Side-chain replacements in a minibinder for a phosphohistidine phosphatase

The target is a phosphohistidine phosphatase from Bacteroidota: MKQLIIFRHGKAEQNTMAIDDYDRELTERGKRNANDMGAFILKKAGVPDLILSSSAKRAHQTAIIAAKSIGYPENEIQTDQNLYFAPERWIMNVLSKLPDNINSCIFVGHNPGLTDLINSLGVQLDNLPTASTACFEFNVDSWREVSTDQANFKWLKIAKEL

The starting binder has 93 residues: EEEEEESEEDEEIDEEIYRILQGLTAREFFRFADEAVEVLAANGADLTSEEAIRLKQRFREGENGEFPDDDDLNELKMYFFMLIRRFRRQLRQ

Here is the predicted structure of the unmutated complex.
């Protein structure tokens, strides 16, 4: 059994010409929502084996804040700059290479790739809001065996509903 | 030296493209991006036919209505910028 929690980063400060998009930070609301969603994840799914994040500042901050609420060590969070605005195919490819001793993974990233991924896993969704999550499970023993036609939808939780 | 000079030139072009995209209104961006996606796909960008169709649907929906979240236009612009940047880097190989 493999579990994937898809997590769009929290709301970030407005894009300005003075700050590169990669370096934009979470708003105070974005931080609160990440904290509350981390608590929700802990209650619904427990502590994950891996938190994997885009290295963009807002995604990494979301992962750090959620990890604190979950009780996941900050220094064990993995980041990858290739996940910055990665298309759905790229995200699936990275997931397929995860070690098999990882049974549960939280992935923190960006739209449209995350919304595309949720749709490809069988849930019709126009747009995943910031700081919102979707959980899928796969009845497989290896991440290499994960495919979009094997996904079992567990929940979609929008930050405003917390 | 020659290799370094080309790299700096590419970065300047990337920055110019970034500034242009960020300065577009939503309507201007959707019109430009809708046409450009087909050109990118036809010329070997790392973009599947399904991805191109889905992007075009988002652009058309954006032209006909509002996006659900303030950040969504920015993320579409950035996704598109990264697609162009990857394609330009691919052509330099």
């Amino acid at each position: 059994m493999k579990q994937l929690i898809i997590f769009r980063h929290g709301k970030a400060e407005q894009n300005t010409m003075a700050i590169d998009d990669y370096d934009r930070e979470l708003t105070e609301r974005g931080k609160r929502n990440a904290n509350d969603m981390g608590a929700f994840i802990l209650k619904k799914a427990g502590v994950p084996d891996l938190i994997l994040s885009s290295s963009a500042k807002r995604a990494h901050q979301t992962a750090i804040i959620a990890a604190k609420s979950i009780g996941y060590p900050e220094n064990e969070i993995q980041t990858d700059q290739n996940l910055y605005f990665a298309p759905e195919r790229w995200i699936m490819n990275v997931l397929s290479k995860l070690p098999d001793n990882i049974n549960s993974c939280i992935f923190v990233g960006h739209n449209p790739g995350l919304t595309d991924l949720i749709n490809s896993l069988g849930v019709q969704l126009d747009n995943l809001p910031t700081a919102s999550t979707a959980c899928f499970e796969f009845n497989v023993d290896s991440w290499r065996e994960v495919s979009t036609d094997q996904a079992n939808f567990k929940w979609l939780k929008i930050a405003k509903e917390l | 030296e020659e290799e370094e000079e080309e790299s700096e030139e590419d970065e300047e072009i990337d920055e110019e493209i970034y500034r242009i995209l960020q300065g577009l209104t939503a309507r201007e961006f959707f019109r430009f991006a809708d046409e450009a996606v087909e050109v990118l796909a036809a010329n070997g960008a790392d973009l599947t036919s399904e991805e191109a169709i889905r992007l075009k649907q988002r652009f058309r929906e954006g032209e006909n209505g509002e996006f659900p979240d303030d950040d969504d236009l920015n993320e579409l612009k950035m996704y598109f910028f990264m697609l162009i940047r990857r394609f330009r880097r691919q052509l330099r190989q």

The target site combines a basic cluster (R8, K11, R24, R58), a largely nonpolar patch (Y84, F85, P87, P112) and flanking polar residues such as N15, D21, R89 and D116. The binder covers it mainly with helices 3 and 4. All structures and binding effects here are computed estimates and would have to be confirmed by experiment. Each variant is compared with the baseline, the best design up to that point.

Adding L76M and R86Y to the binder should make binding much weaker. In helix 4, L76 rests against target P112, and R86 hydrogen-bonds to the backbone of target F85. The variant has no reliable modelled pose, so neither replacement can be singled out.

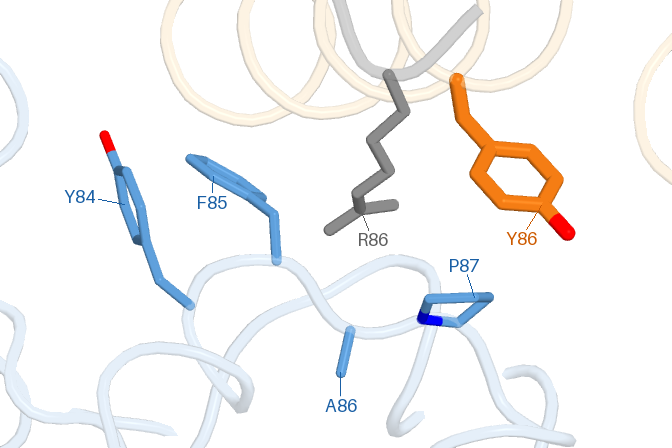
R86Y near target Y84, F85, A86 and P87, with the old side chain gray, the new one orange and target residues blue. Dashes in these pictures mark polar contacts in a single prediction; the text follows the consensus of the predictions, so the two can differ.

Once D70P is introduced, the predicted interaction weakens sharply. Neither residue at this position, the start of helix 4, makes a lasting target contact, yet binder Q22 and R86 lose their hydrogen bonds to the target. Proline may disturb the local backbone and shift the helix.

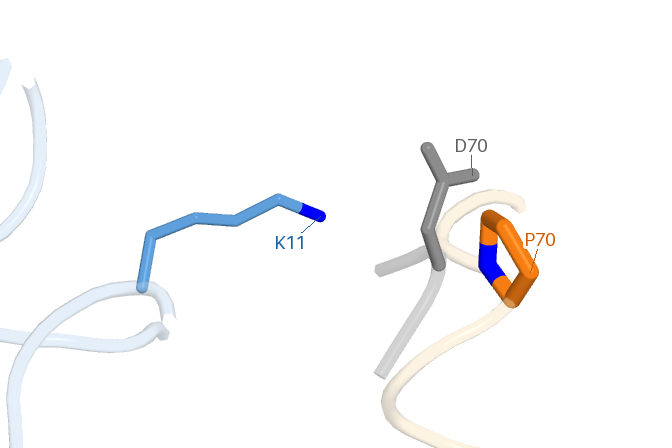
D70P with target K11.

The E61K variant should bind more tightly than the baseline. The glutamate in helix 3 has no stable partner, whereas lysine forms a salt bridge with target D126. Reversing the charge probably suits this acidic edge of the site. E61K is carried forward.

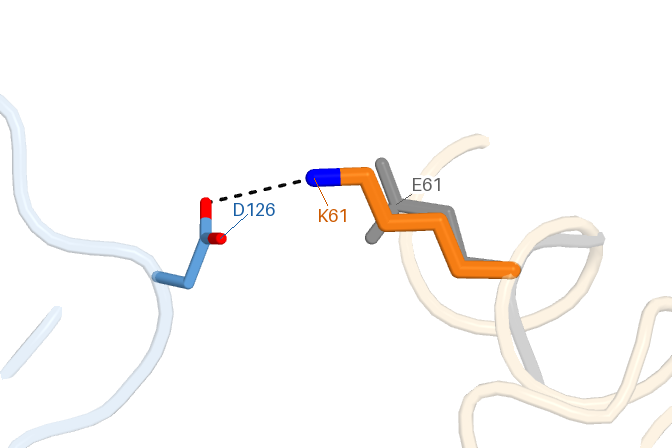
E61K with target D126.

Adding S49P, D71E and E75D should make binding tighter. Position 49 stays clear of the target. In helix 4, the longer E71 trades a salt bridge with target K11 for bridges to target R24 and R58, and lies against H9 and T130. The shorter D75 gives up hydrogen bonds to target H9 and N111 but keeps the bridge to R8. The acids may now fit the basic cluster better, although no replacement is tested alone. All three join the baseline.

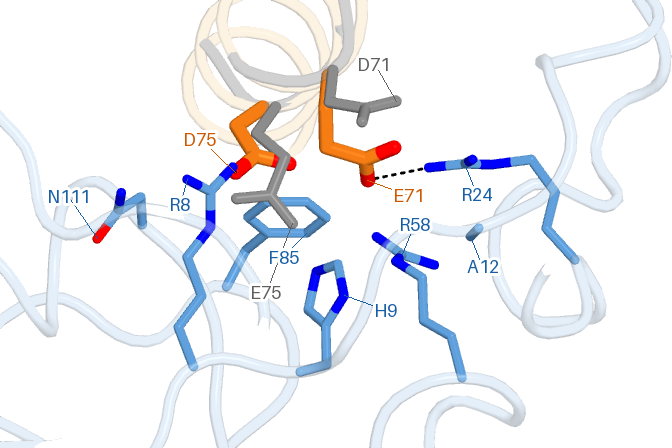
D71E and E75D among target R8, H9, R24, R58, F85 and N111.

Once Y79N is introduced, the modelled interaction weakens. The tyrosine ring on helix 4 spans target F85, P87 and P112, while asparagine reaches only P112. A small polar side chain probably leaves too much of this patch uncovered.

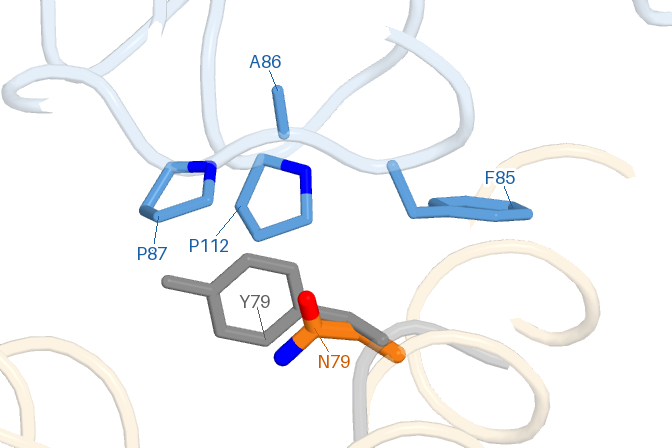
Y79N beside target F85, P87 and P112.

The Q22M, A41V, M78V variant should bind about as well as the baseline. In helix 1, methionine only grazes target N15, to which glutamine hydrogen-bonds. Position 41 makes no lasting contact. V78, like M78, sits against target D21 and F85, and binder M82 now meets F85 too, perhaps offsetting the smaller side chain.

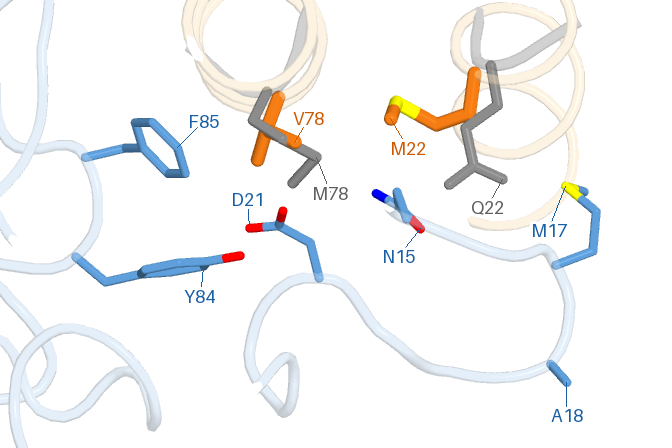
M78V and Q22M near target N15, D21, Y84 and F85.

Adding Y18N and N74Q should make little difference to binding. Y18 in helix 1 touches target N15 and D21, and N18 touches neither. In helix 4, Q74 exchanges the hydrogen bonds of N74 to those same residues for contact with target R24. Binder P68 gains contact with target N127, but the contacts do not explain why the losses cost so little.

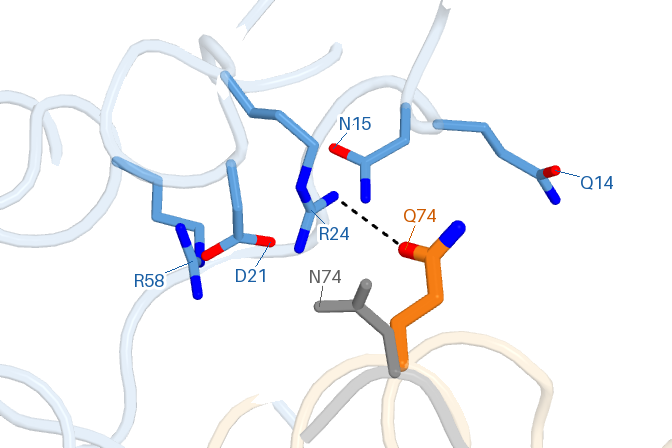
N74Q among target Q14, N15, D21, R24 and R58.

Once E71S and N74Q are introduced, the predicted interaction weakens. Serine hydrogen-bonds to target K11 but cannot replace the salt bridges of E71 to target R24 and R58. Q74 keeps a bond to target N15 and loses D21. Since N74Q is tolerated alongside Y18N, the missing charge at 71 is the likelier cause, though this is unproven.

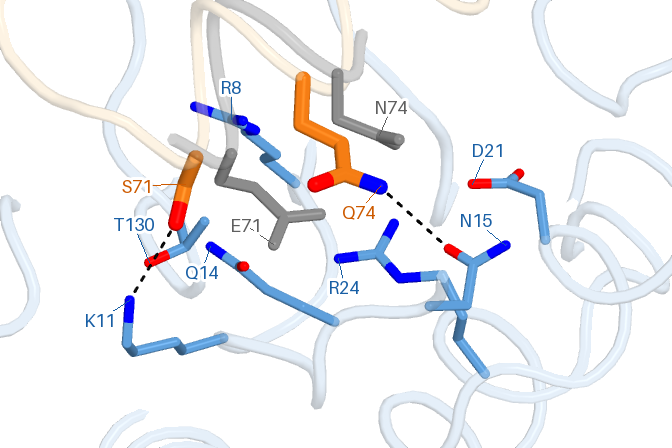
E71S and N74Q near target K11, N15, D21, R24 and T130.

The Q22H, R58H variant should bind roughly as tightly as the baseline. H22 loses the bond to target N15. In binder helix 3, H58 still lies against target P112 and holds D116 by a hydrogen bond in place of a salt bridge. New bridges from binder R54 to target E88 and binder D69 to target K11 may compensate.

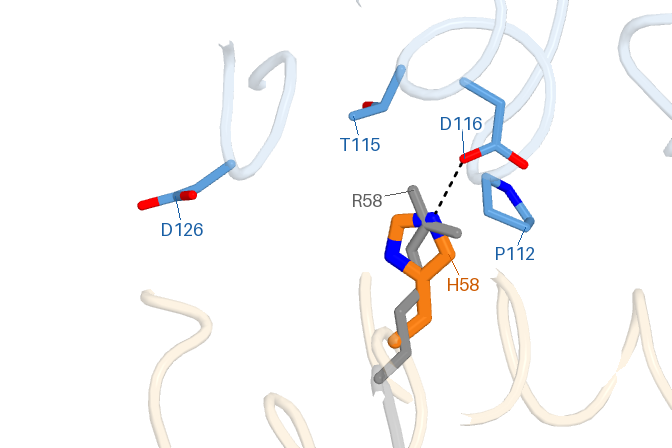
Binder R58H near target P112, T115, D116 and D126.

Adding N74T should make binding weaker. Threonine hydrogen-bonds to target Q14 instead of N15 and D21. Other contacts shift as well, with binder Y79 leaving target P87 and binder D75 gaining target H9 and R24. A short, branched side chain may seat helix 4 less well than asparagine does.

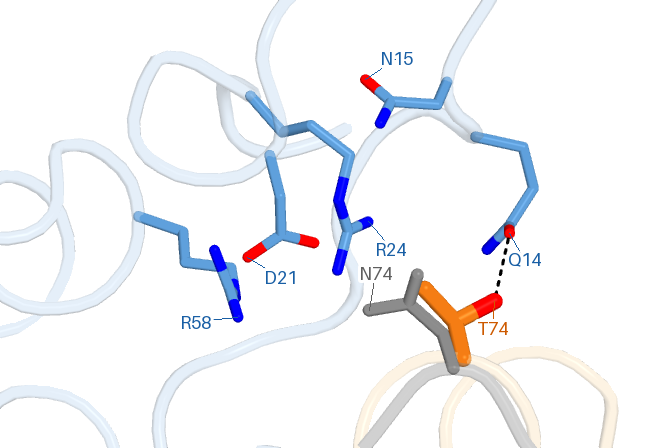
N74T among target Q14, N15, D21, R24 and R58.

Once Y79E is introduced, the computed interaction weakens greatly. Like asparagine, glutamate keeps target P112 and loses F85 and P87. It also brings a negative charge close to target D116, and this repulsion plausibly explains the larger penalty.

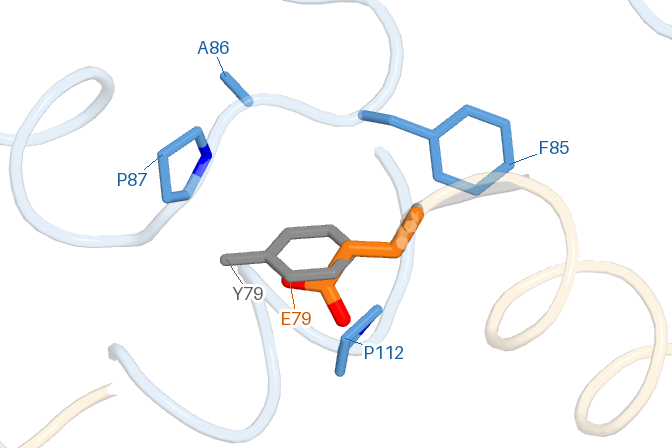
Y79E beside target F85, P87 and P112.

The G23S, M78V, F81I variant should match the baseline in binding. Positions 23 and 81 have no persistent target partner before or after. V78 again preserves contact with target D21 and F85, with binder M82 joining in on F85. Binder L76 slips off target P112, and gains and losses appear to balance.

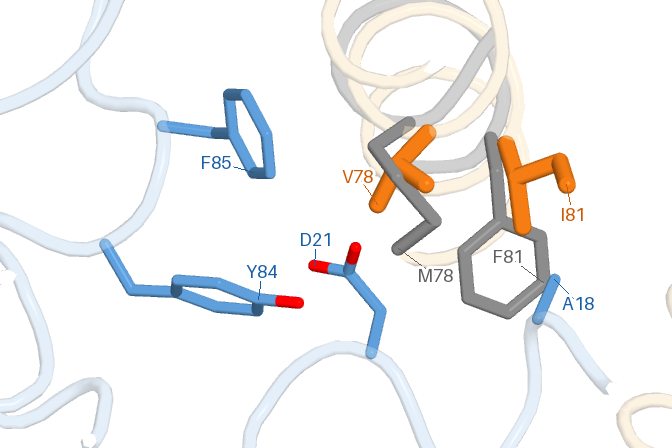
M78V and F81I near target A18, D21, Y84 and F85.

Adding K61A and R86E should make binding weaker. Alanine removes the salt bridge to target D126. Binder R86, which in this baseline lies against target P87 and W90, becomes a glutamate with no lasting contact. The result fits the earlier benefit of K61, but either loss could contribute.

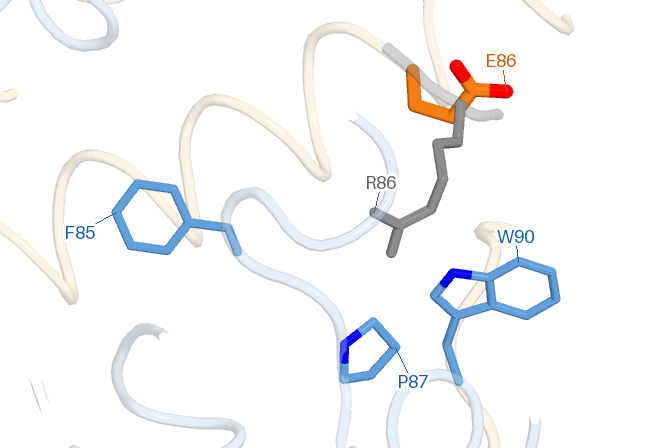
R86E near target F85, P87 and W90.

Once E1N and L73I are introduced, the predicted interaction strengthens. Neither the binder's N-terminus nor position 73 in helix 4 engages the target, before or after. Binder D69 gains a salt bridge to target K11, but that bridge also appears in variants with no predicted gain, so the cause is uncertain. Both replacements are kept.

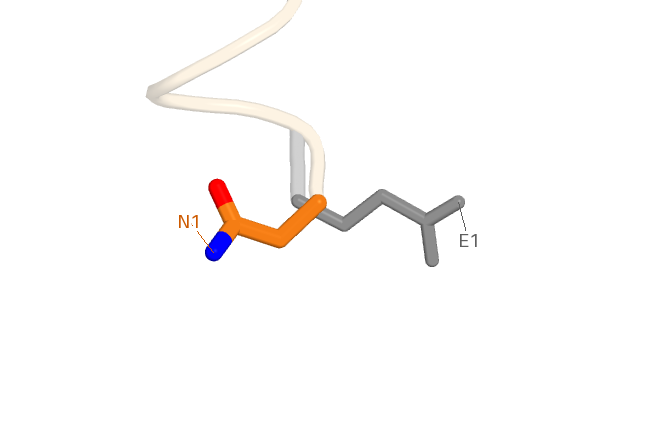
E1N, with no target residue near enough to be drawn.

The D75E, L76K, Y79S variant should bind far less tightly than the baseline. It alters the acid paired with target R8, puts a charge where leucine meets target P112, and removes the ring covering target F85 and P87. No dependable pose emerges. Since the starting binder accommodates E75, the loss of nonpolar side chains at 76 and 79 is the more probable cause.

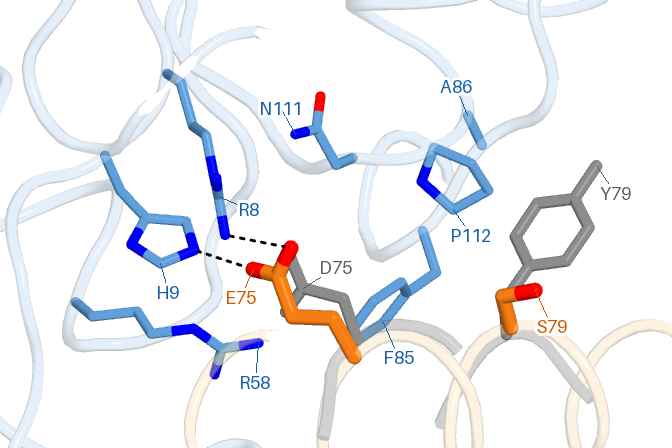
D75E and Y79S near target R8, H9, F85, N111 and P112.

Adding M78V and R89K should leave binding about the same. Binder position 89 in helix 4 makes no stable contact with either side chain. V78 holds target D21 and F85, and binder M82 again reaches F85. Binder Y18 loses target D21, while binder D75 gains a salt bridge to target R58. The baseline stands.

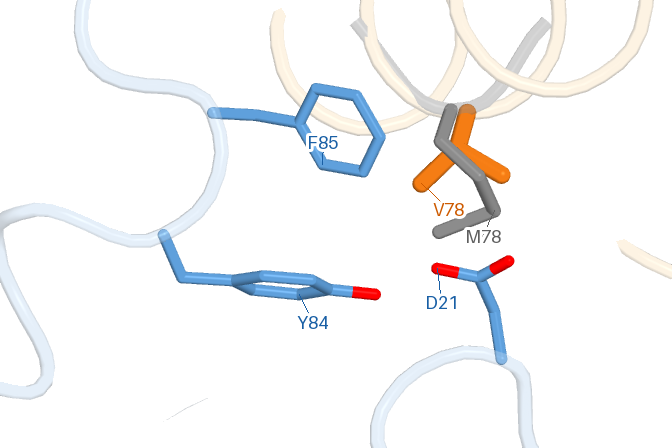
M78V beside target D21, Y84 and F85.

The best design carries E1N, S49P, E61K, D71E, L73I and E75D. It has a confidently modelled interface and is predicted to bind far better than the starting binder.

Its sequence is: NEEEEESEEDEEIDEEIYRILQGLTAREFFRFADEAVEVLAANGADLTPEEAIRLKQRFRKGENGEFPDDEDINDLKMYFFMLIRRFRRQLRQ

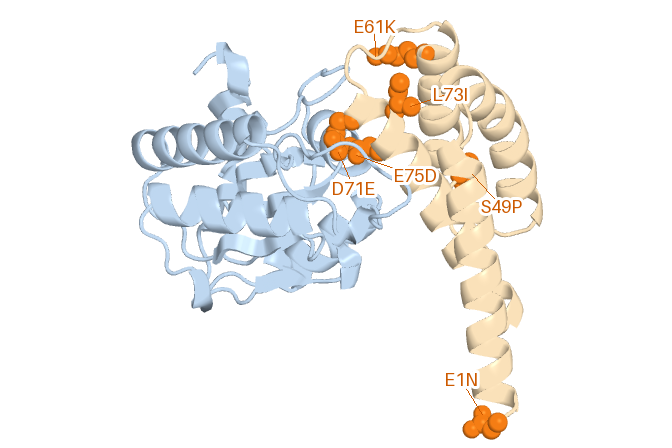
The final complex, with the target pale blue, the binder pale orange and side chains that differ from the start as orange spheres.

For this target, the predictions favor a helix 4 that is acidic at its start and hydrophobic in its middle. Binder E71, D72 and D75, helped by D69 in the preceding loop, face the target's basic cluster. Binder L76, M78, Y79 and M82 cover the nonpolar patch. The clearest preference is for a large ring at 79, while a smaller hydrophobic residue appears sufficient at 78. Asparagine at 74 links target N15 and D21, and glutamine is tolerated there in one combination.

Around this core, the predictions favor complementary charges, with binder K61 facing target D126. The model also pairs binder R54 and R58 with target D116, and binder D46 and E51 with target R89, though of these only position 58 is varied. The helix 1 contacts at 18 and 22 seem more dispensable.

The replacements to avoid are proline at 70, threonine at 74, and asparagine or especially glutamate at 79. Removing the charge at 61 or 71, or replacing L76 or R86, also accompanies weaker predicted binding, but only in variants with several replacements.